# Reading a Binder Interface on a DUF4252 Domain, One Swap at a Time

The surface covered here is mixed. One exposed strand edge offers its backbone for pairing, a greasy patch of aliphatic and aromatic side chains lies beside it, and charged residues dot the neighbouring strands. It belongs to a DUF4252 domain-containing protein from Prevotellaceae, and the binder is a 79-residue minibinder.

Target sequence: MKRKVFIFIMWLAAVITAQAQSGLSVSLLFEGKIIPQERMIETRVKGKSLTKYQLSFFRSVRFDLMDVKDIRRIRNLVEQDQQHSINSQSQKNHSLETIMLQLPKENGKNRYLCYKRLNSEITVVYMEGSLSSLDNLKNILK

Starting binder: MSTLEMEMKVGGYVFRVEIERPGSSPSSNIIEFARVMNDPALMREIAAEARRRGPRLGINKSFTFDAAGYRITVTRLSR

Modelled complex:
């Protein structure tokens, strides 16, 4: 009984996390299945502290990758999600790449995915909320 | 003036981080929010302080420091 309760709680927590980023390839990254959690700086903001930013959910992970193949692996996850986006904007120069995606609405909320690579440092951000301006998202990554 | 509150997971510990910039303009809260969240030097410094001082905190205890013009308070929530 107690062992089954622990398994159920852990399983329920995984389901809740998956629902927050449901249907995204980058969900594997946020779940720690690509980069170990101890190698990432994970930031999550929820609840009333987001209301003044027109957001209801914010989650980010930041990490360094030195191997080009590993960087490409993360980039491919973002590309997979880009194929299902309604709008996307990207820019790239010698040292910086940014990709901003507007994802299909879910439960009446606008959803956004942002990818930023500055040299070897990668940041991936997922946001939900009433924020409706893509221009505000462009300013986020400058 | 605004205070940004977040939950940060570093080194297997969970912290509440509060970031405040006294006297800051409220003209674009979403831009200020994104600037803080995407400032790698600031975020690394916060993570480094949490990693260094956090394990020695009791649950619901906190410390405060200044970085990049912000006042930052870190509270330990769990292991």
């Amino acid at each position: 009984m107690k062992r089954k309760v622990f398994i159920f709680i852990m399983w329920l927590a995984a389901v809740i996390t998956a629902q927050a980023q449901s249907g995204l390839s980058v969900s594997l990254l946020f779940e720690g299945k690509i980069i170990p959690q101890e190698r990432m700086i994970e930031t999550r903001v929820k609840g009333k502290s987001l209301t003044k930013y027109q957001l209801s959910f914010f989650r980010s992970v930041r990490f360094d990758l030195m191997d080009v193949k590993d960087i490409r692996r993360i980039r491919n996850l973002v590309e997979q999600d880009q194929q299902h986006s309604i709008n996307s904007q990207s820019q790239k120069n010698h040292s910086l790449e940014t990709i901003m995606l507007q994802l299909p609405k879910e439960n009446g909320k606008n959803r956004y995915l942002c990818y930023k690579r500055l040299n070897s440092e990668i940041t991936v951000v997922y946001m939900e909320g009433s924020l409706s301006s893509l221009d505000n998202l462009k300013n986020i990554l400058k | 003036m605004s205070t940004l509150e977040m939950e940060m997971k570093v080194g297997g510990y969970v912290f509440r981080v509060e970031i405040e910039r006294p006297g800051s303009s409220p003209s674009s809260n979403i831009i200020e929010f994104a600037r803080v969240m995407n400032d790698p030097a600031l975020m690394r410094e916060i993570a480094a302080e949490a990693r260094r001082r956090g394990p020695r905190l009791g649950i619901n205890k906190s410390f405060t420091f200044d970085a990049a013009g912000y006042r930052i308070t870190v509270t330990r929530l769990s292991r």

The structures and the binding outcomes below are all computed; nothing has been measured.

At the start, binder strand 1 pairs with the target strand around Glu42 and Arg44. Helix 1 sets Phe33, Ala34 and Met37 against the greasy patch, which includes target Leu50, Tyr53, Phe58 and Ile140. Helix 2 places binder Arg44 in a salt bridge with target Glu121. Each trial changes the reference, meaning the best design so far, and each heading gives you the swap to guess from.

## Trial 1: Asn38Asp

The predicted verdict on Asn38Asp is reduced binding, so the starting design remains the reference. Binder Asn38, on helix 1, rests against target Leu141. Asp38 is not placed with confidence in the model. Asp is similar in size but carries a full negative charge, which probably suits a leucine neighbour less well than neutral Asn.

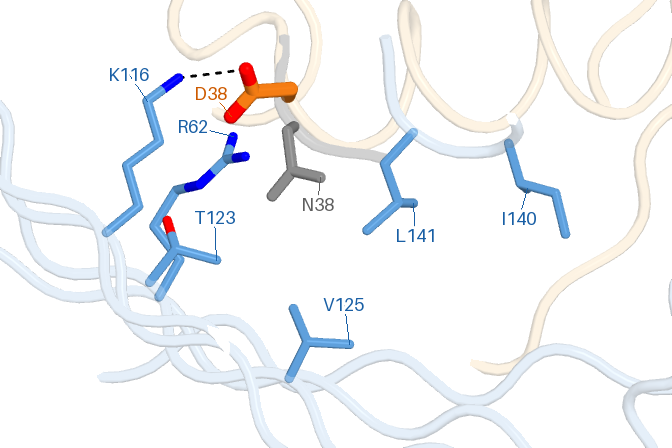
Close-up of Asn38Asp near target Leu141 and Ile140, with the old side chain in gray, the new one in orange and target residues in blue. The close-ups each come from a single predicted structure, whose polar contacts are dashed; the text goes by what most predictions agree on, which may be fewer bonds.

## Trial 2: Glu7Lys + Met43Ser + Arg44Ala

Against the target, the Glu7Lys + Met43Ser + Arg44Ala form is predicted to perform worse than the reference, which stays in place. In strand 1, Glu7 pairs backbone to backbone with target Arg44 and also forms a salt bridge with it. On helix 2, Met43 only grazes target Thr43 and Arg62, while binder Arg44 bridges to target Glu121. None of the three replacements settles into a reliable position. Two salt bridges may be lost, but the trial cannot say which swap matters most.

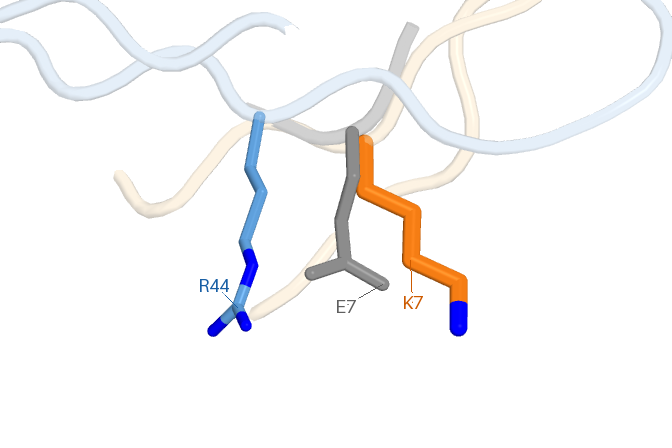
Close-up of Glu7Lys, one of the three swaps, beside target Arg44.

## Trial 3: Pro40Ser

If the binder is given Pro40Ser, it will likely bind the target far better, and the swap is carried forward. Pro40, at helix 2, has only slight contact with target Arg62 and Glu121. Ser40 forms a hydrogen bond with Glu121. Elsewhere, Met8 now packs on target Thr43, and binder Arg44 gains a salt bridge with target Asp64. A plausible reason is polarity: serine has a hydroxyl to offer this charged area, and proline does not.

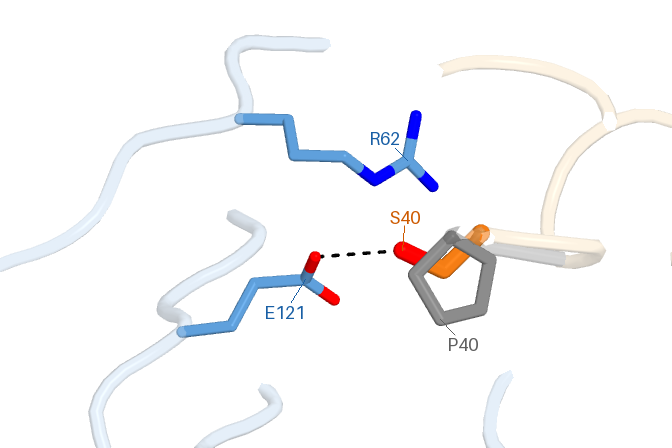
Close-up of Pro40Ser with target Arg62 and Glu121.

## Trial 4: Met43Ile

Evaluated next: Met43Ile. This binder is predicted to bind far more strongly than the reference, and it becomes the new one. Met43 packs on target Arg62 from helix 2, and Ile43 does the same. The new contacts lie elsewhere: Phe33 reaches target Val45, Ala34 reaches Tyr53, and Ser40 adds a hydrogen bond to Arg62. The direct contact is so little altered that it does not explain the size of the gain.

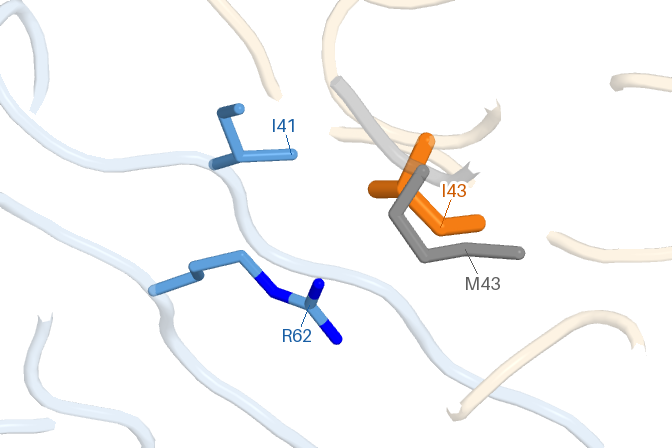
Close-up of Met43Ile with target Ile41 and Arg62.

## Trial 5: Phe33Met + Ala34Pro + Met37Val

The binder is changed by Phe33Met + Ala34Pro + Met37Val, all on helix 1. What follows for predicted binding is enhancement, and all three swaps are kept. Phe33 packs on target Val45, Leu50, Tyr53 and Phe58; Met33 keeps only Leu50 and Tyr53. Pro34 retains Ala34's contacts with Tyr53 and Ile140. Val37 still packs on Phe58, and its backbone still hydrogen-bonds to Arg62. Met8 loses its packing on Ile41. With fewer contacts listed than before, the contacts do not explain the improvement, nor can it be assigned to any one swap.

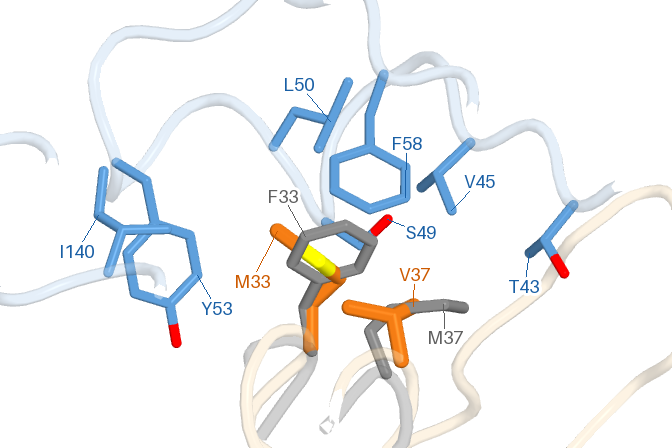
Close-up of Phe33Met and Met37Val among target Leu50, Tyr53 and Phe58.

## Trial 6: Glu7Gln

The predicted verdict on Glu7Gln is essentially unchanged binding, and the reference stands. By this stage Glu7 is held to target Arg44 by backbone pairing alone, with no salt bridge listed. Gln7 keeps that pairing. Removing the negative charge therefore seems to cost little, probably because the backbone makes the contact that counts.

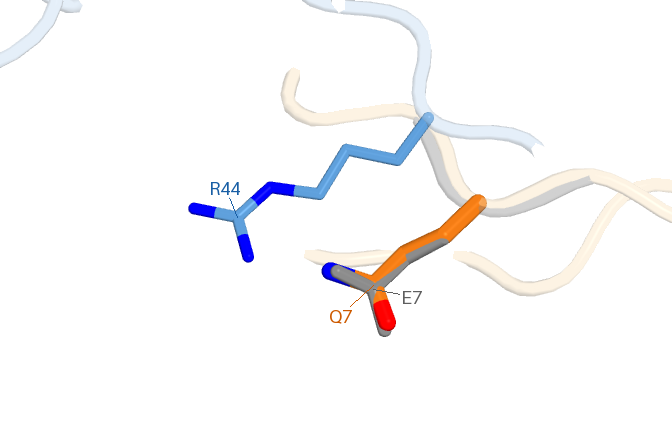
Close-up of Glu7Gln beside target Arg44.

## Trial 7: Arg44Lys

Against the target, the Arg44Lys form is predicted to perform about on a par with the reference, which is retained. Binder Arg44, on helix 2, makes salt bridges with target Asp64 and Glu121 and packs on Glu121. Lys44 does all of this too. Both side chains are long and positively charged, which likely explains why they are interchangeable here.

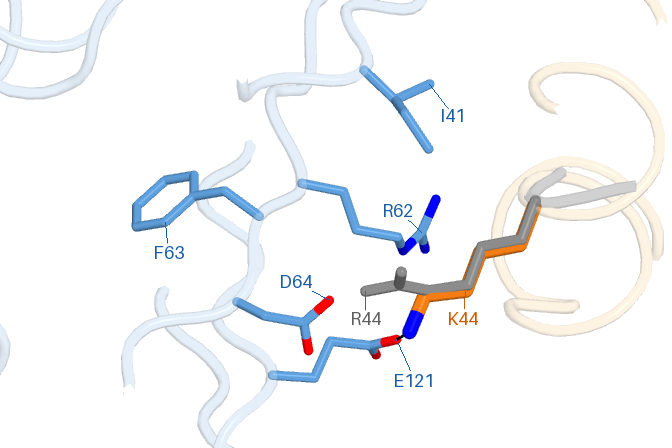
Close-up of binder Arg44Lys facing target Asp64 and Glu121.

## Trial 8: Glu45Arg

If the binder is given Glu45Arg, it will likely bind the target about equally well, so the swap is not carried forward. Position 45 is on helix 2, but neither Glu45 nor Arg45 has a steady contact with the target. Even a full reversal of charge appears to matter little at that remove. Met8 picks up packing on target Thr43, without a predicted benefit.

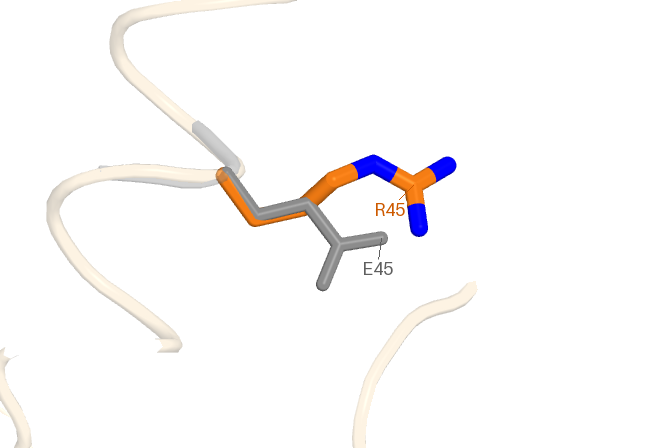
Close-up of Glu45Arg, with no target residue near enough to be drawn.

## Trial 9: Met6Leu + Arg44Lys + Glu45Arg

Evaluated together: Met6Leu + Arg44Lys + Glu45Arg. This binder is predicted to bind about as strongly as the reference, which does not change. In strand 1, Leu6 packs on target Thr43 just as Met6 does, one greasy side chain standing in for another. Lys44 keeps both salt bridges and also packs on target Arg62. Arg45 remains without steady contact, and Met33 gains packing on Val45.

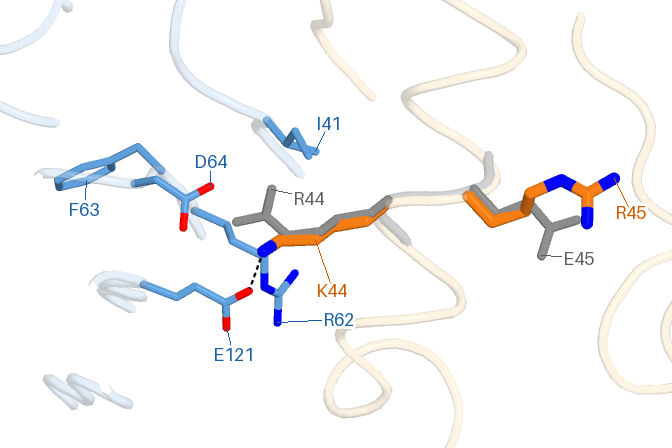
Close-up of Arg44Lys and Glu45Arg near target Arg62, Asp64 and Glu121.

## Trial 10: Gly11Ala

The binder is changed by Gly11Ala, in a loop. What follows for predicted binding is no clear net effect, and the reference is kept. Gly11 only brushes target Glu38, and so does Ala11. One added methyl group is a small change at the margin of the interface, which fits the flat result.

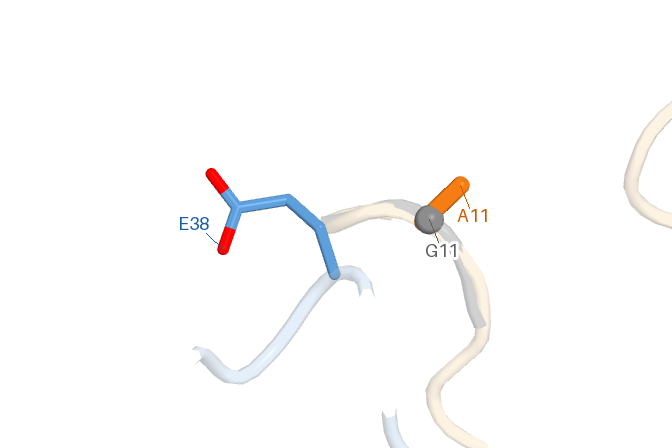
Close-up of Gly11Ala near target Glu38.

## Trial 11: Met6Leu + Asp39Asn + Arg44Lys

The predicted verdict on Met6Leu + Asp39Asn + Arg44Lys is roughly unchanged binding, and none of the swaps is adopted. Leu6 packs on target Thr43, as Met6 does, and on Val45 as well. Loop residue 39 has no steady contact as either Asp or Asn. Lys44 repeats binder Arg44's contacts with Asp64 and Glu121. Met8 gains Thr43 and Met33 gains Val45, yet this extra packing brings no clear predicted gain.

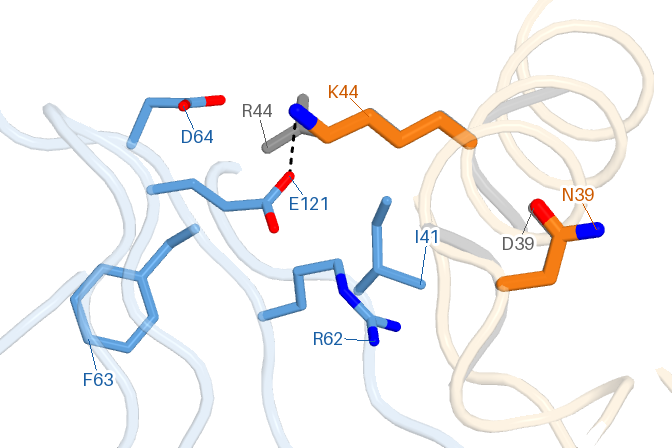
Close-up of Arg44Lys and Asp39Asn, with target Asp64 and Glu121 among the residues drawn.

## Trial 12: Asn29Pro

Against the target, the Asn29Pro form is predicted to perform about on a par with the reference, which holds its place. Position 29 is in a loop, and neither side chain steadily touches the target. Met33 gains packing on target Val45, again with no clear effect. The lack of direct contact probably accounts for the tolerance.

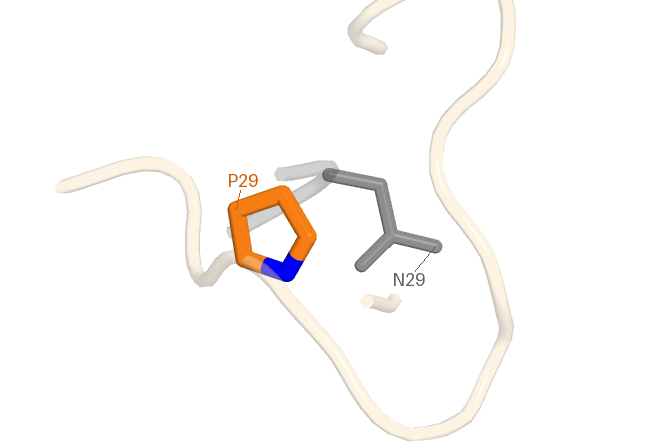
Close-up of Asn29Pro, with no target residue near enough to be drawn.

## Trial 13: Glu32Asp

If the binder is given Glu32Asp, it will likely bind the target no differently, to within a small margin, and the reference stays. Loop residue Glu32 lightly touches target Tyr53. Asp32, shorter but equally charged, forms a hydrogen bond with that tyrosine. The contacts do not show why this extra bond earns no predicted gain.

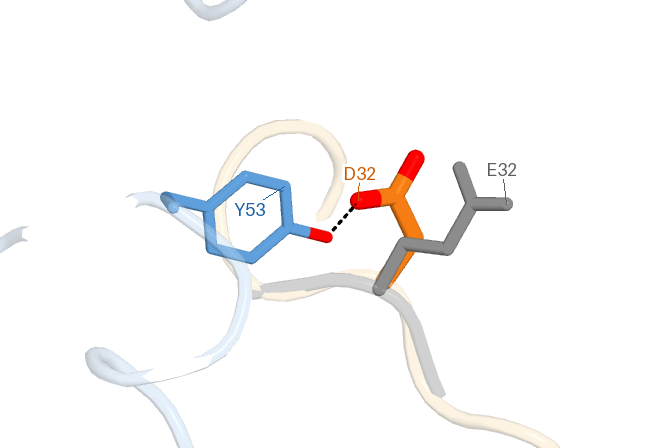
Close-up of Glu32Asp beside target Tyr53.

## Trial 14: Val37Lys

Evaluated here: Val37Lys. This binder is predicted to bind far more weakly than the reference, so the swap is dropped. Val37, on helix 1, packs on target Phe58, and its backbone hydrogen-bonds to Arg62. Lys37 loses both and merely grazes Arg62. Binder Arg44 also stops packing on Glu121, and Lys9 sits near the like charge of target Arg44. Met8 regains Ile41, but that is no remedy. A charged lysine is likely a poor match for greasy Phe58.

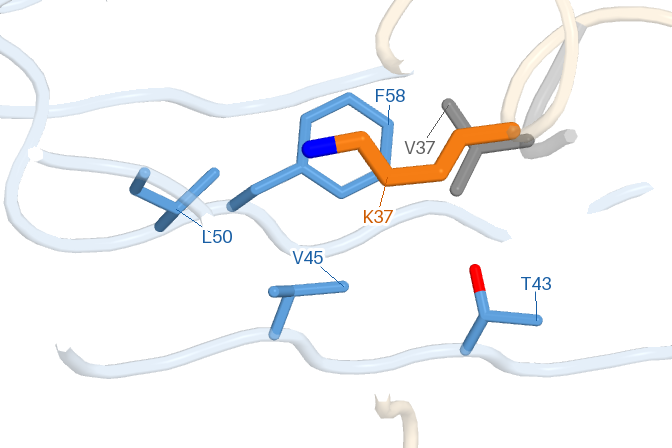
Close-up of Val37Lys near target Phe58, Leu50 and Val45.

## Trial 15: Glu7Lys

The binder is changed by Glu7Lys, this time alone. What follows for predicted binding is no clear net effect, and the reference is unchanged. Lys7 keeps Glu7's backbone pairing with target Arg44, despite now carrying the same charge as that residue. As with Gln7, the preserved backbone contact probably matters more than the side chain.

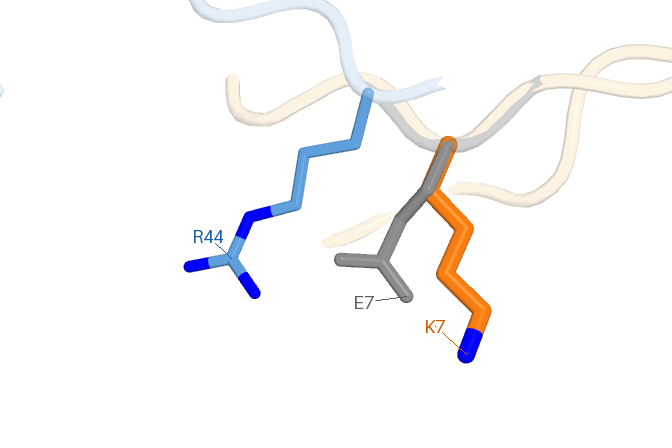
Close-up of Glu7Lys beside target Arg44.

## Trial 16: Met8Asp + Val10Ile + Met33Asn

The predicted verdict on Met8Asp + Val10Ile + Met33Asn is strongly reduced binding, and the reference survives. In strand 1, Met8 lightly touches target Ile41, Glu42 and Thr43, and Val10 lightly touches Met40 and Ile41. On helix 1, Met33 packs on Leu50 and Tyr53. The model places none of the new residues confidently. Putting polar groups where greasy ones sat may be the cause, but the three swaps cannot be separated.

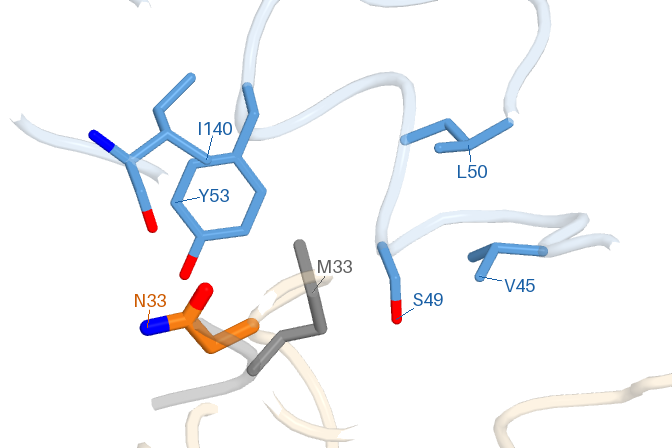
Close-up of Met33Asn, one of the three swaps, near target Leu50 and Tyr53.

## Trial 17: Glu32Tyr

Against the target, the Glu32Tyr form is predicted to perform about on a par with the reference, so it is not taken up. Glu32 touches target Tyr53 only lightly; Tyr32 touches Tyr53 and Lys52 just as lightly. A larger, aromatic side chain seems to gain little without firmer packing.

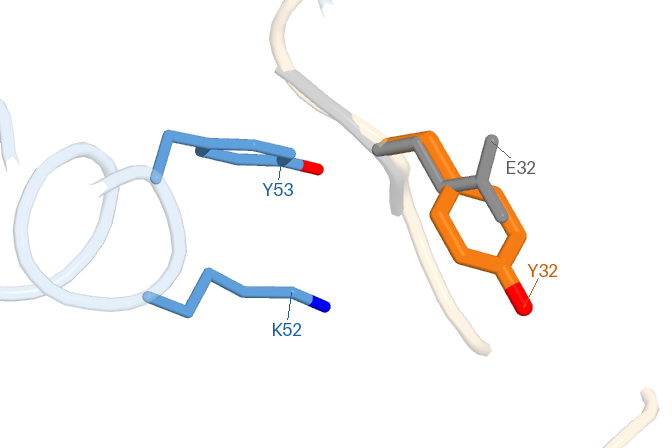
Close-up of Glu32Tyr with target Lys52 and Tyr53.

## What this target wants from a binder

The best design overall is the one reached in Trial 5. It carries Phe33Met, Ala34Pro, Met37Val, Pro40Ser and Met43Ile, and is predicted to bind far better than the start.

Final binder: MSTLEMEMKVGGYVFRVEIERPGSSPSSNIIEMPRVVNDSALIREIAAEARRRGPRLGINKSFTFDAAGYRITVTRLSR

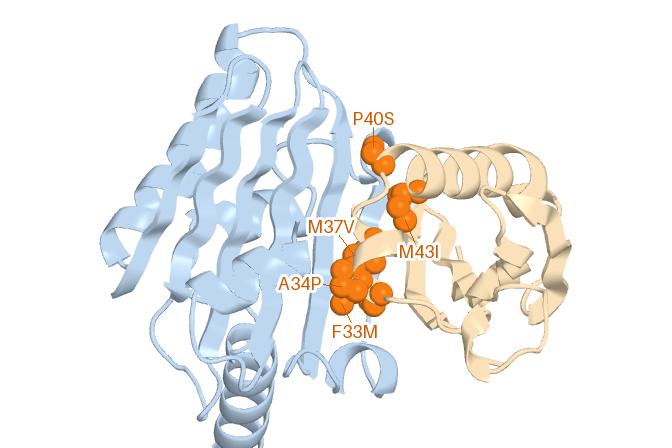
The whole final complex, with the target in pale blue, the binder in pale orange and the side chains that differ from the start as orange spheres.

The predictions favor a strand that pairs with the target's edge through its backbone, at binder positions 7 and 9. At position 7, Glu, Gln and Lys all serve about equally well in the later design. Position 6 takes Met or Leu, judging by combined trials.

On helix 1, they favor greasy side chains at positions 33 and 37, facing target Leu50, Tyr53 and Phe58. Lysine at 37 is the clearest thing to avoid. Asparagine at 33 is also suspect, though it was tried only alongside other swaps. Proline at 34 is accepted, in combination, against Tyr53 and Ile140. Position 38 favors neutral Asn over Asp; in the final model its side chain hydrogen-bonds to the backbone of target Leu141.

On helix 2, they favor a small polar serine at 40, near target Arg62 and Glu121, and isoleucine at 43. Position 44 wants a long positive side chain, Arg or Lys, to meet target Asp64 and Glu121; losing that charge looks risky, but was tested only within a group. Swaps at 11, 29, 32 and 45 change little, so effort is better spent where contact is firm.